Side-chain replacements in a minibinder against Mesorhabditis gluconokinase

The target is gluconokinase from Mesorhabditis, an enzyme that phosphorylates gluconate.

Target sequence: MPVLDFPAIIYVMGTSGSGKSTIGEALAKKLPIGYAFIDGDHFHPPENREKMAKGIPLNDADRLPWLCAIHDHAQAHKKLVVACSALKSTYRAILRENLDAFFVFLKVDREILKQRMESRVGHFISPTLLDSQLATLEHPKDEPNFLIVQNNGELAVDRLVEEIIERIDERGNE

The site is mostly helical. It includes the target's P45 to E47, the stretch from N59 to Q75 and the stretch from S89 to N98, with the loop residues D142 and P144 nearby. All structures and outcomes here come from computed predictions, and no affinity has been measured.

The binder has 64 residues and forms two helices joined by an acidic loop. Each mutant is built on the current lead and compared with it. The first lead is the starting design, which the model cannot place reliably on the target.

Starting sequence: QRNREEARALFKLVFSALEEYRRRRAAADDGSGDDDDDDDSPSDEEIIRIFIRAFRIILRPLRQ

1. L10->Y + I50->Y puts an aromatic ring in each binder helix, at positions with no assignable contacts. If these replacements are made, binding is likely to be comparable. The mutant also lacks a dependable placement, and the starting design remains the lead.

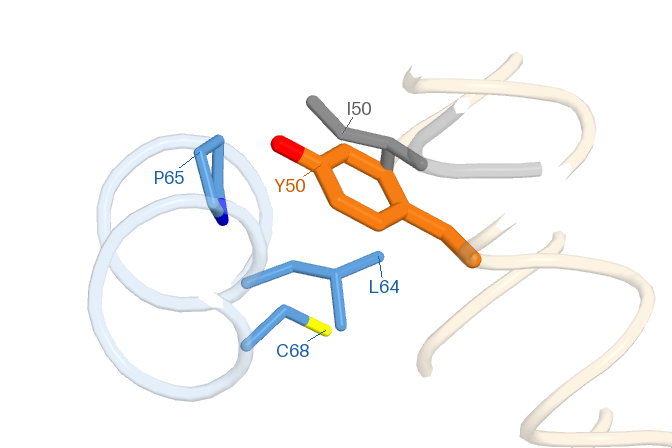
The binder's I50->Y beside target L64, P65 and C68, with the old side chain gray, the new one orange and target residues blue. These views use one predicted model apiece and draw its polar contacts as dashes; only those that persist from model to model count as bonds in the text.

2. A9->G + Y21->L + D40->L + R53->A changes both helices and the loop, where the old residues have no known partners. With these installed, the binder is predicted to be about equivalent. Its position on the target stays uncertain, and the lead is unchanged.

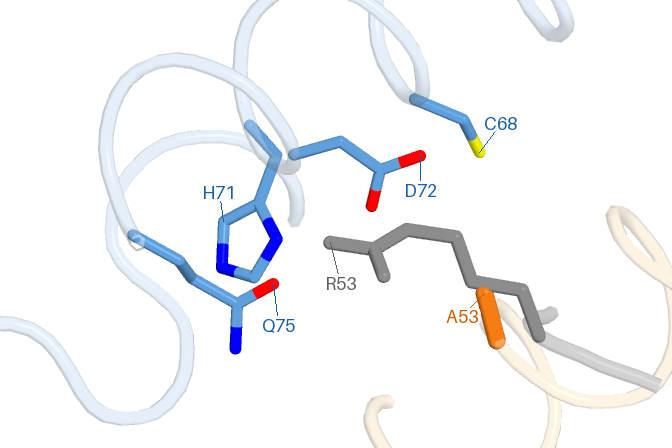
R53->A beside target C68, H71, D72 and Q75.

3. E6->V + D39->Q + I57->V removes two acidic groups and shortens a hydrophobic side chain in helix 2. None of the old residues has a defined contact. Predicted binding worsens. Neither design docks reliably, so contacts cannot explain the difference, and the mutant is dropped.

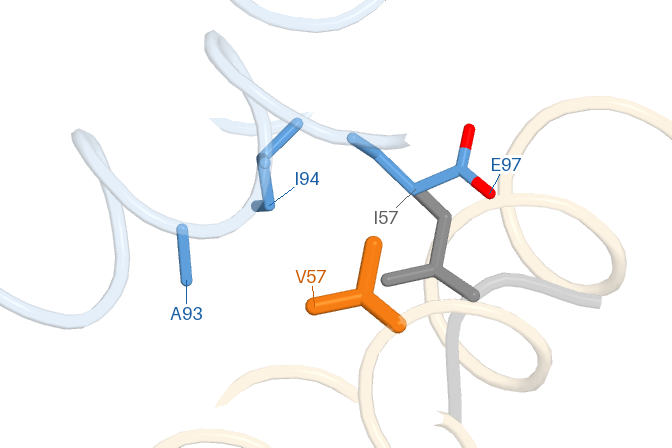
I57->V beside target A93, I94 and E97.

4. D39->V + R53->Q + R60->T neutralizes a loop aspartate and two helix 2 arginines, again with no established partners. Against the current lead, this mutant is expected to bind more weakly. It too has no settled placement to suggest a cause, and it is not kept.

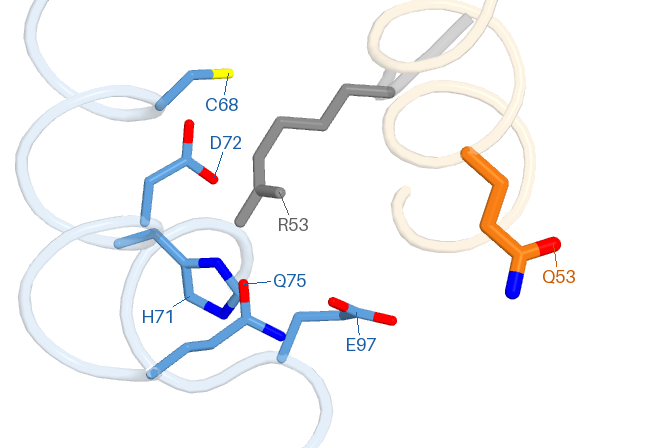
R53->Q beside target C68, H71, D72, Q75 and E97.

5. E6->M + L10->N + E20->W + Y21->H alters four helix 1 residues whose contacts are undetermined. The set makes predicted binding weaker. No credible complex emerges to show which replacement matters, and the starting design stays.

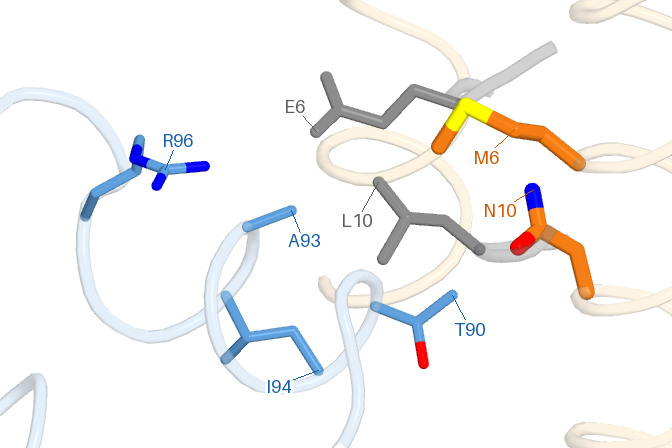
L10->N and E6->M beside target T90, A93, I94 and R96.

6. E20->D + Y21->F shortens an acidic side chain and removes a ring hydroxyl in helix 1, at positions with no defined partners. If this pair is introduced, binding is likely to be better. The binder now takes up a definite position: D20 hydrogen-bonds to target N59 and rests against A61, while F21 lies against target A61 and P65. The shorter acid may be better placed for the hydrogen bond, and phenylalanine may suit the nonpolar patch, but the two effects are not separated. This mutant becomes the lead.

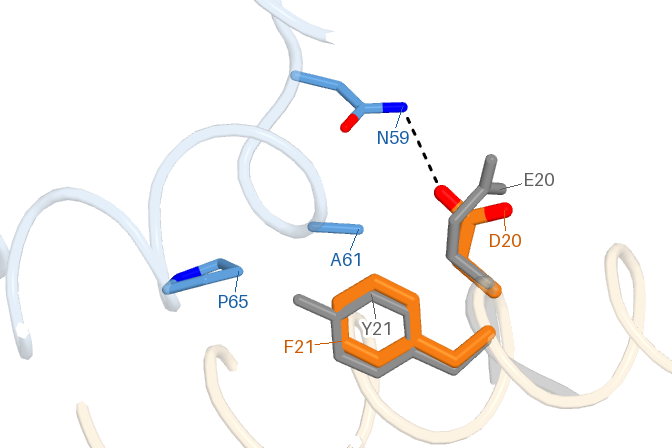
E20->D and Y21->F beside target N59, A61 and P65.

7. R24->Q + S43->A changes one residue in each helix. Binder R24 forms a salt bridge with target D62, although it is also near the like-charged K51, and binder S43 has no consistent contact. With the pair installed, the binder is predicted to be inferior. The defined placement is lost, plausibly because glutamine cannot supply the charge that pairs with D62. The lead is retained.

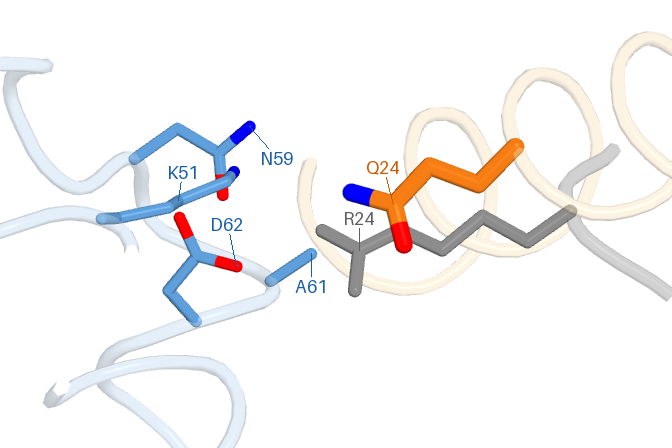
R24->Q beside target K51, N59, A61 and D62.

8. A17->M + D20->Q + R53->N affects three interface residues. Binder A17 sits against target A61 and L64, D20 bonds to target N59, and R53 forms a salt bridge with target D72. Predicted binding worsens sharply, and the mutant no longer docks reliably. Methionine may crowd a space that fits alanine, glutamine may miss the hydrogen bond, and asparagine cannot form the salt bridge. Any of these could contribute, and none is carried forward.

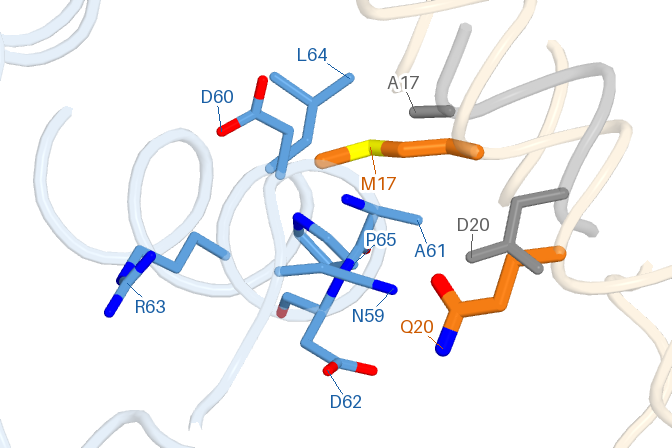
A17->M and D20->Q superimposed on the earlier complex, beside target N59 to P65.

9. I50->A + I57->M replaces two helix 2 isoleucines, the first touching target P65 and the second target H71 and E97. Compared with the current lead, the mutant is expected to bind more weakly. Its placement becomes uncertain. Trimming one side chain while making the other more flexible may loosen the fit of helix 2. The lead stands.

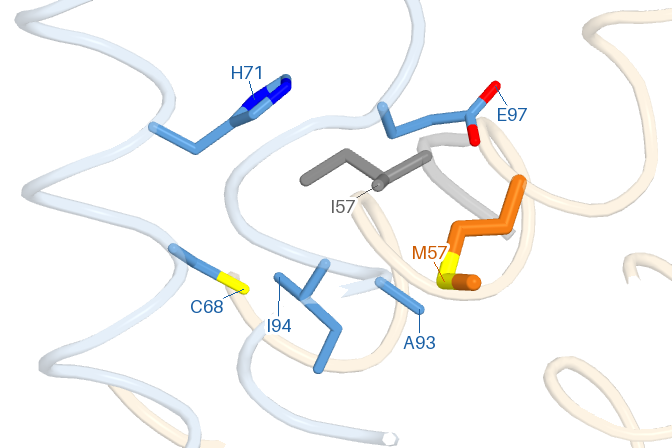
I57->M superimposed on the earlier complex, beside target C68, H71, A93, I94 and E97.

10. S43->A + I50->A changes a serine with no lasting contact and the isoleucine that meets target P65. The pair makes predicted binding weaker, again without a dependable placement. I50->A is shared with the previous mutant, which suggests that this lead relies on the isoleucine, although the replacement is not tested alone. The mutant is set aside.

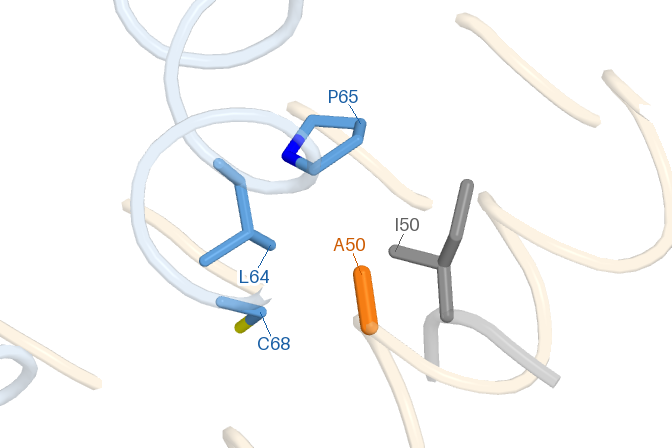
I50->A beside target L64, P65 and C68.

11. E6->R + L13->F + R24->I + R60->W spans much of the interface. Binder E6 pairs with target R96 and touches A93, and L13 nestles among target D60, L64 and Y91. Binder R24 pairs with target D62, and R60 touches target N98. If these replacements are made, binding is likely to be far poorer. No reliable complex remains. Two salt-bridge partners are removed, R6 would face another arginine, and F13 may be too bulky for its place, so several causes are possible. The lead is unchanged.

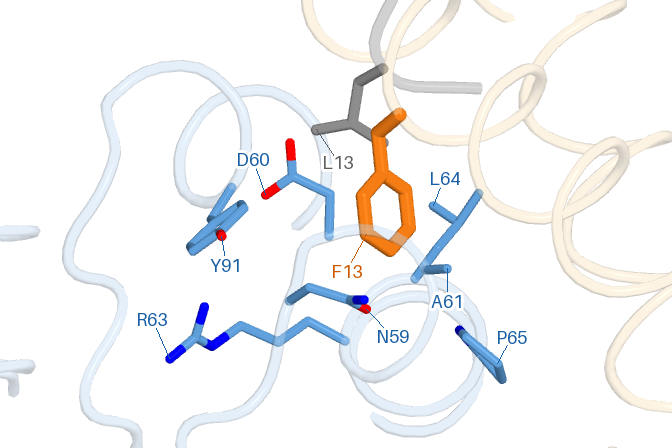
L13->F superimposed on the earlier complex, beside target D60, A61, L64 and Y91.

12. A9->L + K12->E + F51->L + A54->V changes two residues in each helix. Binder A9 grazes target T90 and A54 touches target L64, while K12 and F51 have no consistent partners. With these installed, the binder is predicted to be far superior. The new residues make little contact themselves: L9 brushes target S89 and T90, V54 brushes target I94, and E12 and L51 have no regular partner. Elsewhere, binder L13 gains target T90, I50 gains L64 and R53 gains H71, while binder L10 loses A93 and R60 largely loses N98. The helices may be seated better, but the direct contacts do not explain so large a gain. All four replacements enter the lead.

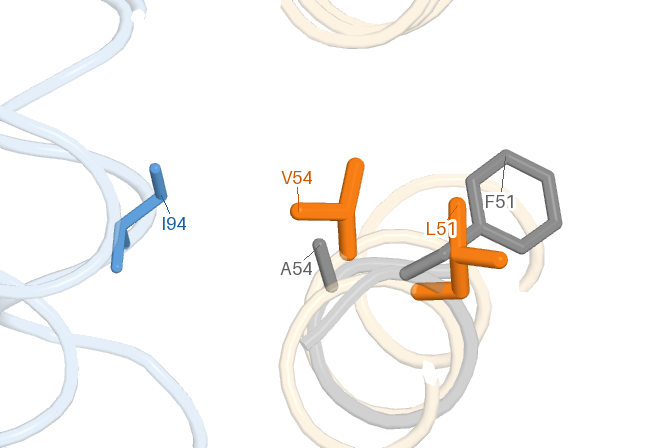
A54->V and F51->L beside target I94, with the two binders superimposed.

13. D39->R + I50->W + R60->I changes the loop and helix 2. Binder I50 lies against target L64, P65 and C68, whereas D39 only grazes target E47 and R60 grazes target E97 and N98. Predicted binding worsens greatly. W50 keeps L64 and P65 but loses C68, and R39 and I60 find no stable partners. Helix 1 also suffers: L13 leaves target T90, F21 leaves P65, and D20 loses its hydrogen bond to N59. A tryptophan too large for its site could be shifting the whole binder. The mutant is dropped.

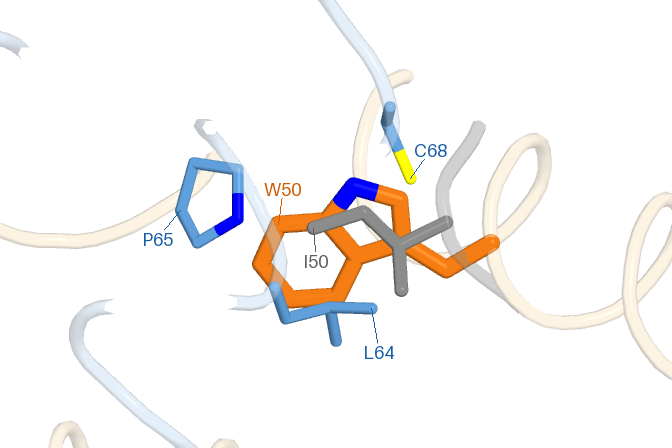
I50->W beside target L64, P65 and C68.

14. L13->E + R24->A replaces the leucine surrounded by target D60, L64, T90 and Y91, and the arginine paired with target D62. Relative to the current lead, the mutant is expected to bind much more weakly. The model can no longer position it. Glutamate would bring a negative charge into a largely nonpolar site beside D60, and alanine gives up the salt bridge. Neither replacement is kept.

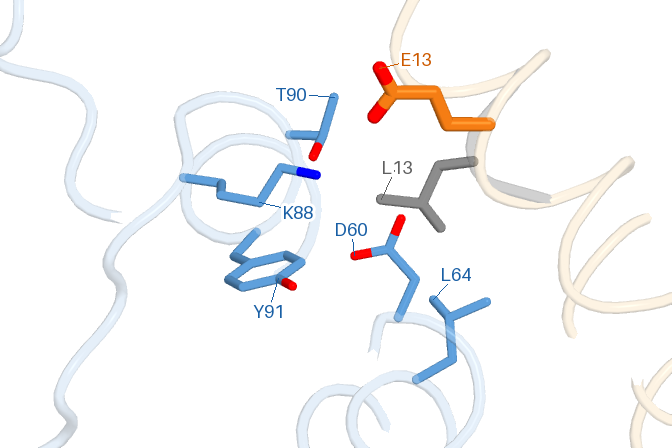
L13->E superimposed on the earlier complex, beside target D60, L64, K88, T90 and Y91.

15. D20->N + E46->T neutralizes two acids. Binder D20 bonds to target N59 and touches A61, and binder E46 has no regular partner. The pair makes predicted binding weaker. N20 keeps A61 but loses the hydrogen bond, while T46 brushes target P65 and binder P42 gains contact with that same proline. The lost bond is a plausible cause, since asparagine matches aspartate in size but is a weaker acceptor. The lead is retained.

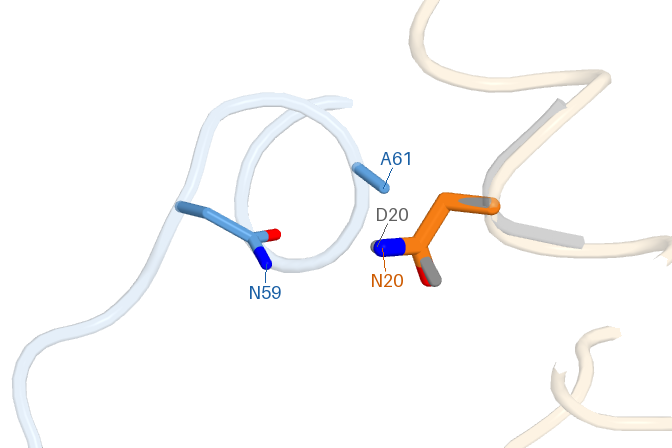
D20->N beside target N59 and A61.

16. D30->E + E46->R + I50->A changes two acids without consistent contacts and the isoleucine that meets target L64, P65 and C68. If these replacements are made, binding is likely to be far better. R46 forms a salt bridge with target E47 and lies along P45 and P65. A50 keeps L64 and P65 but loses C68, and E30 stays out of contact. Helix 1 adjusts, with L9 and L10 gaining target A93 and E12 gaining T90, while E6 loses A93, L10 loses T90 and L13 loses D60. The new charge pair is an attractive explanation, though it is not isolated. I50->A also appears in the unfavorable mutants 9 and 10, so its effect may depend on the surrounding replacements. This mutant becomes the lead.

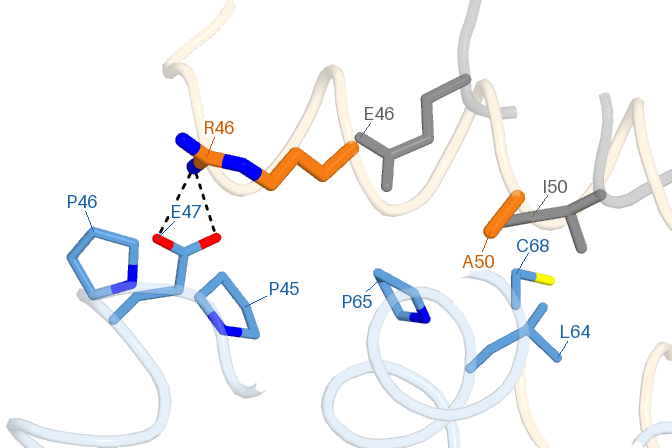
I50->A and E46->R beside target P45, P46, E47, L64, P65 and C68.

17. E5->R + S43->A replaces a helix 1 glutamate with no lasting contact and the serine that now touches target E47. With the pair installed, the binder is predicted to be roughly equivalent. R5 hydrogen-bonds to the backbone of target K141 and touches D142, and A43 still meets E47. The added contacts are peripheral and may be too exposed to contribute much. The lead is unchanged.

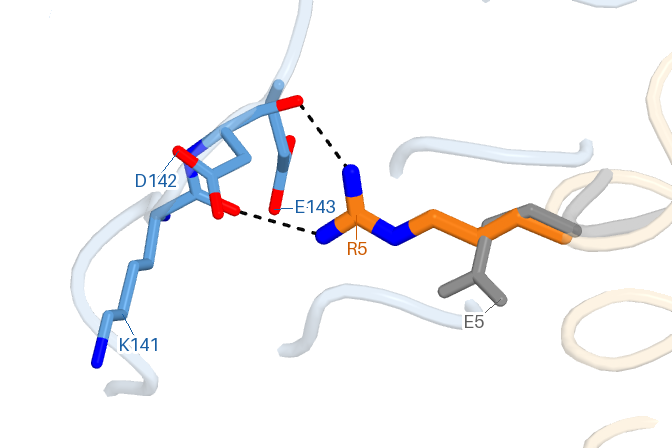
E5->R beside target K141, D142 and E143.

The best design overall is mutant 16, which carries A9->L + K12->E + E20->D + Y21->F + D30->E + E46->R + I50->A + F51->L + A54->V. Its modelled interface is confident, and it is predicted to bind far better than the starting design.

Final sequence: QRNREEARLLFELVFSALEDFRRRRAAADEGSGDDDDDDDSPSDERIIRALIRVFRIILRPLRQ

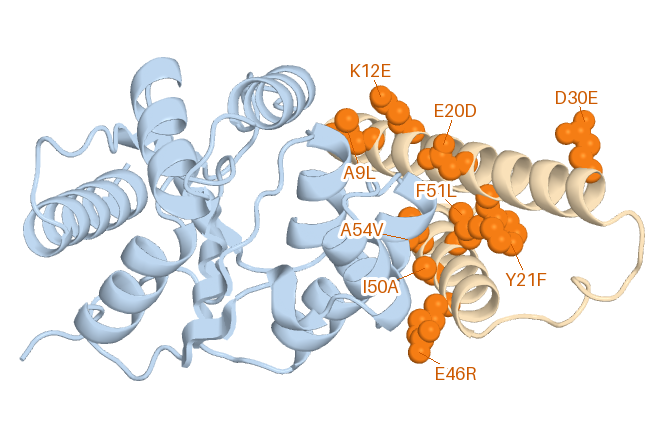
The final complex, with the target pale blue, the binder pale orange and side chains that differ from the start shown as orange spheres.

The predictions favor a binder that covers the target's nonpolar surface around A61, L64, P65, Y91, A93 and I94 with aliphatic side chains of small to moderate size. In helix 1, binder L13 is central, L9 and L10 reach target A93, and the small A17 fits against target D60 and L64. In helix 2, binder I47, A50 and L51 together cover the patch at target A61, L64 and P65, and I57 extends to target E97.

Around this core, the predictions favor matched polar groups: glutamate at binder position 6 for target R96, arginine at 46 for target E47, and arginine at 53 for target D72, with hydrogen bonds to H71 and Q75. Binder S16 and D20 hydrogen-bond to the side chain or backbone of target D60, and D20 also lies against N59 and A61. Arginine at binder position 24 pairs with target D62 in earlier leads, and every mutant lacking it fares worse, although it is not among the final contacts.

The predictions disfavor mutants with a charge or aromatic ring at binder position 13, methionine at 17, an amide at 20, tryptophan at 50 or a reversed charge at 6. Each of these is tested only alongside other replacements, so the individual assignments remain inferences.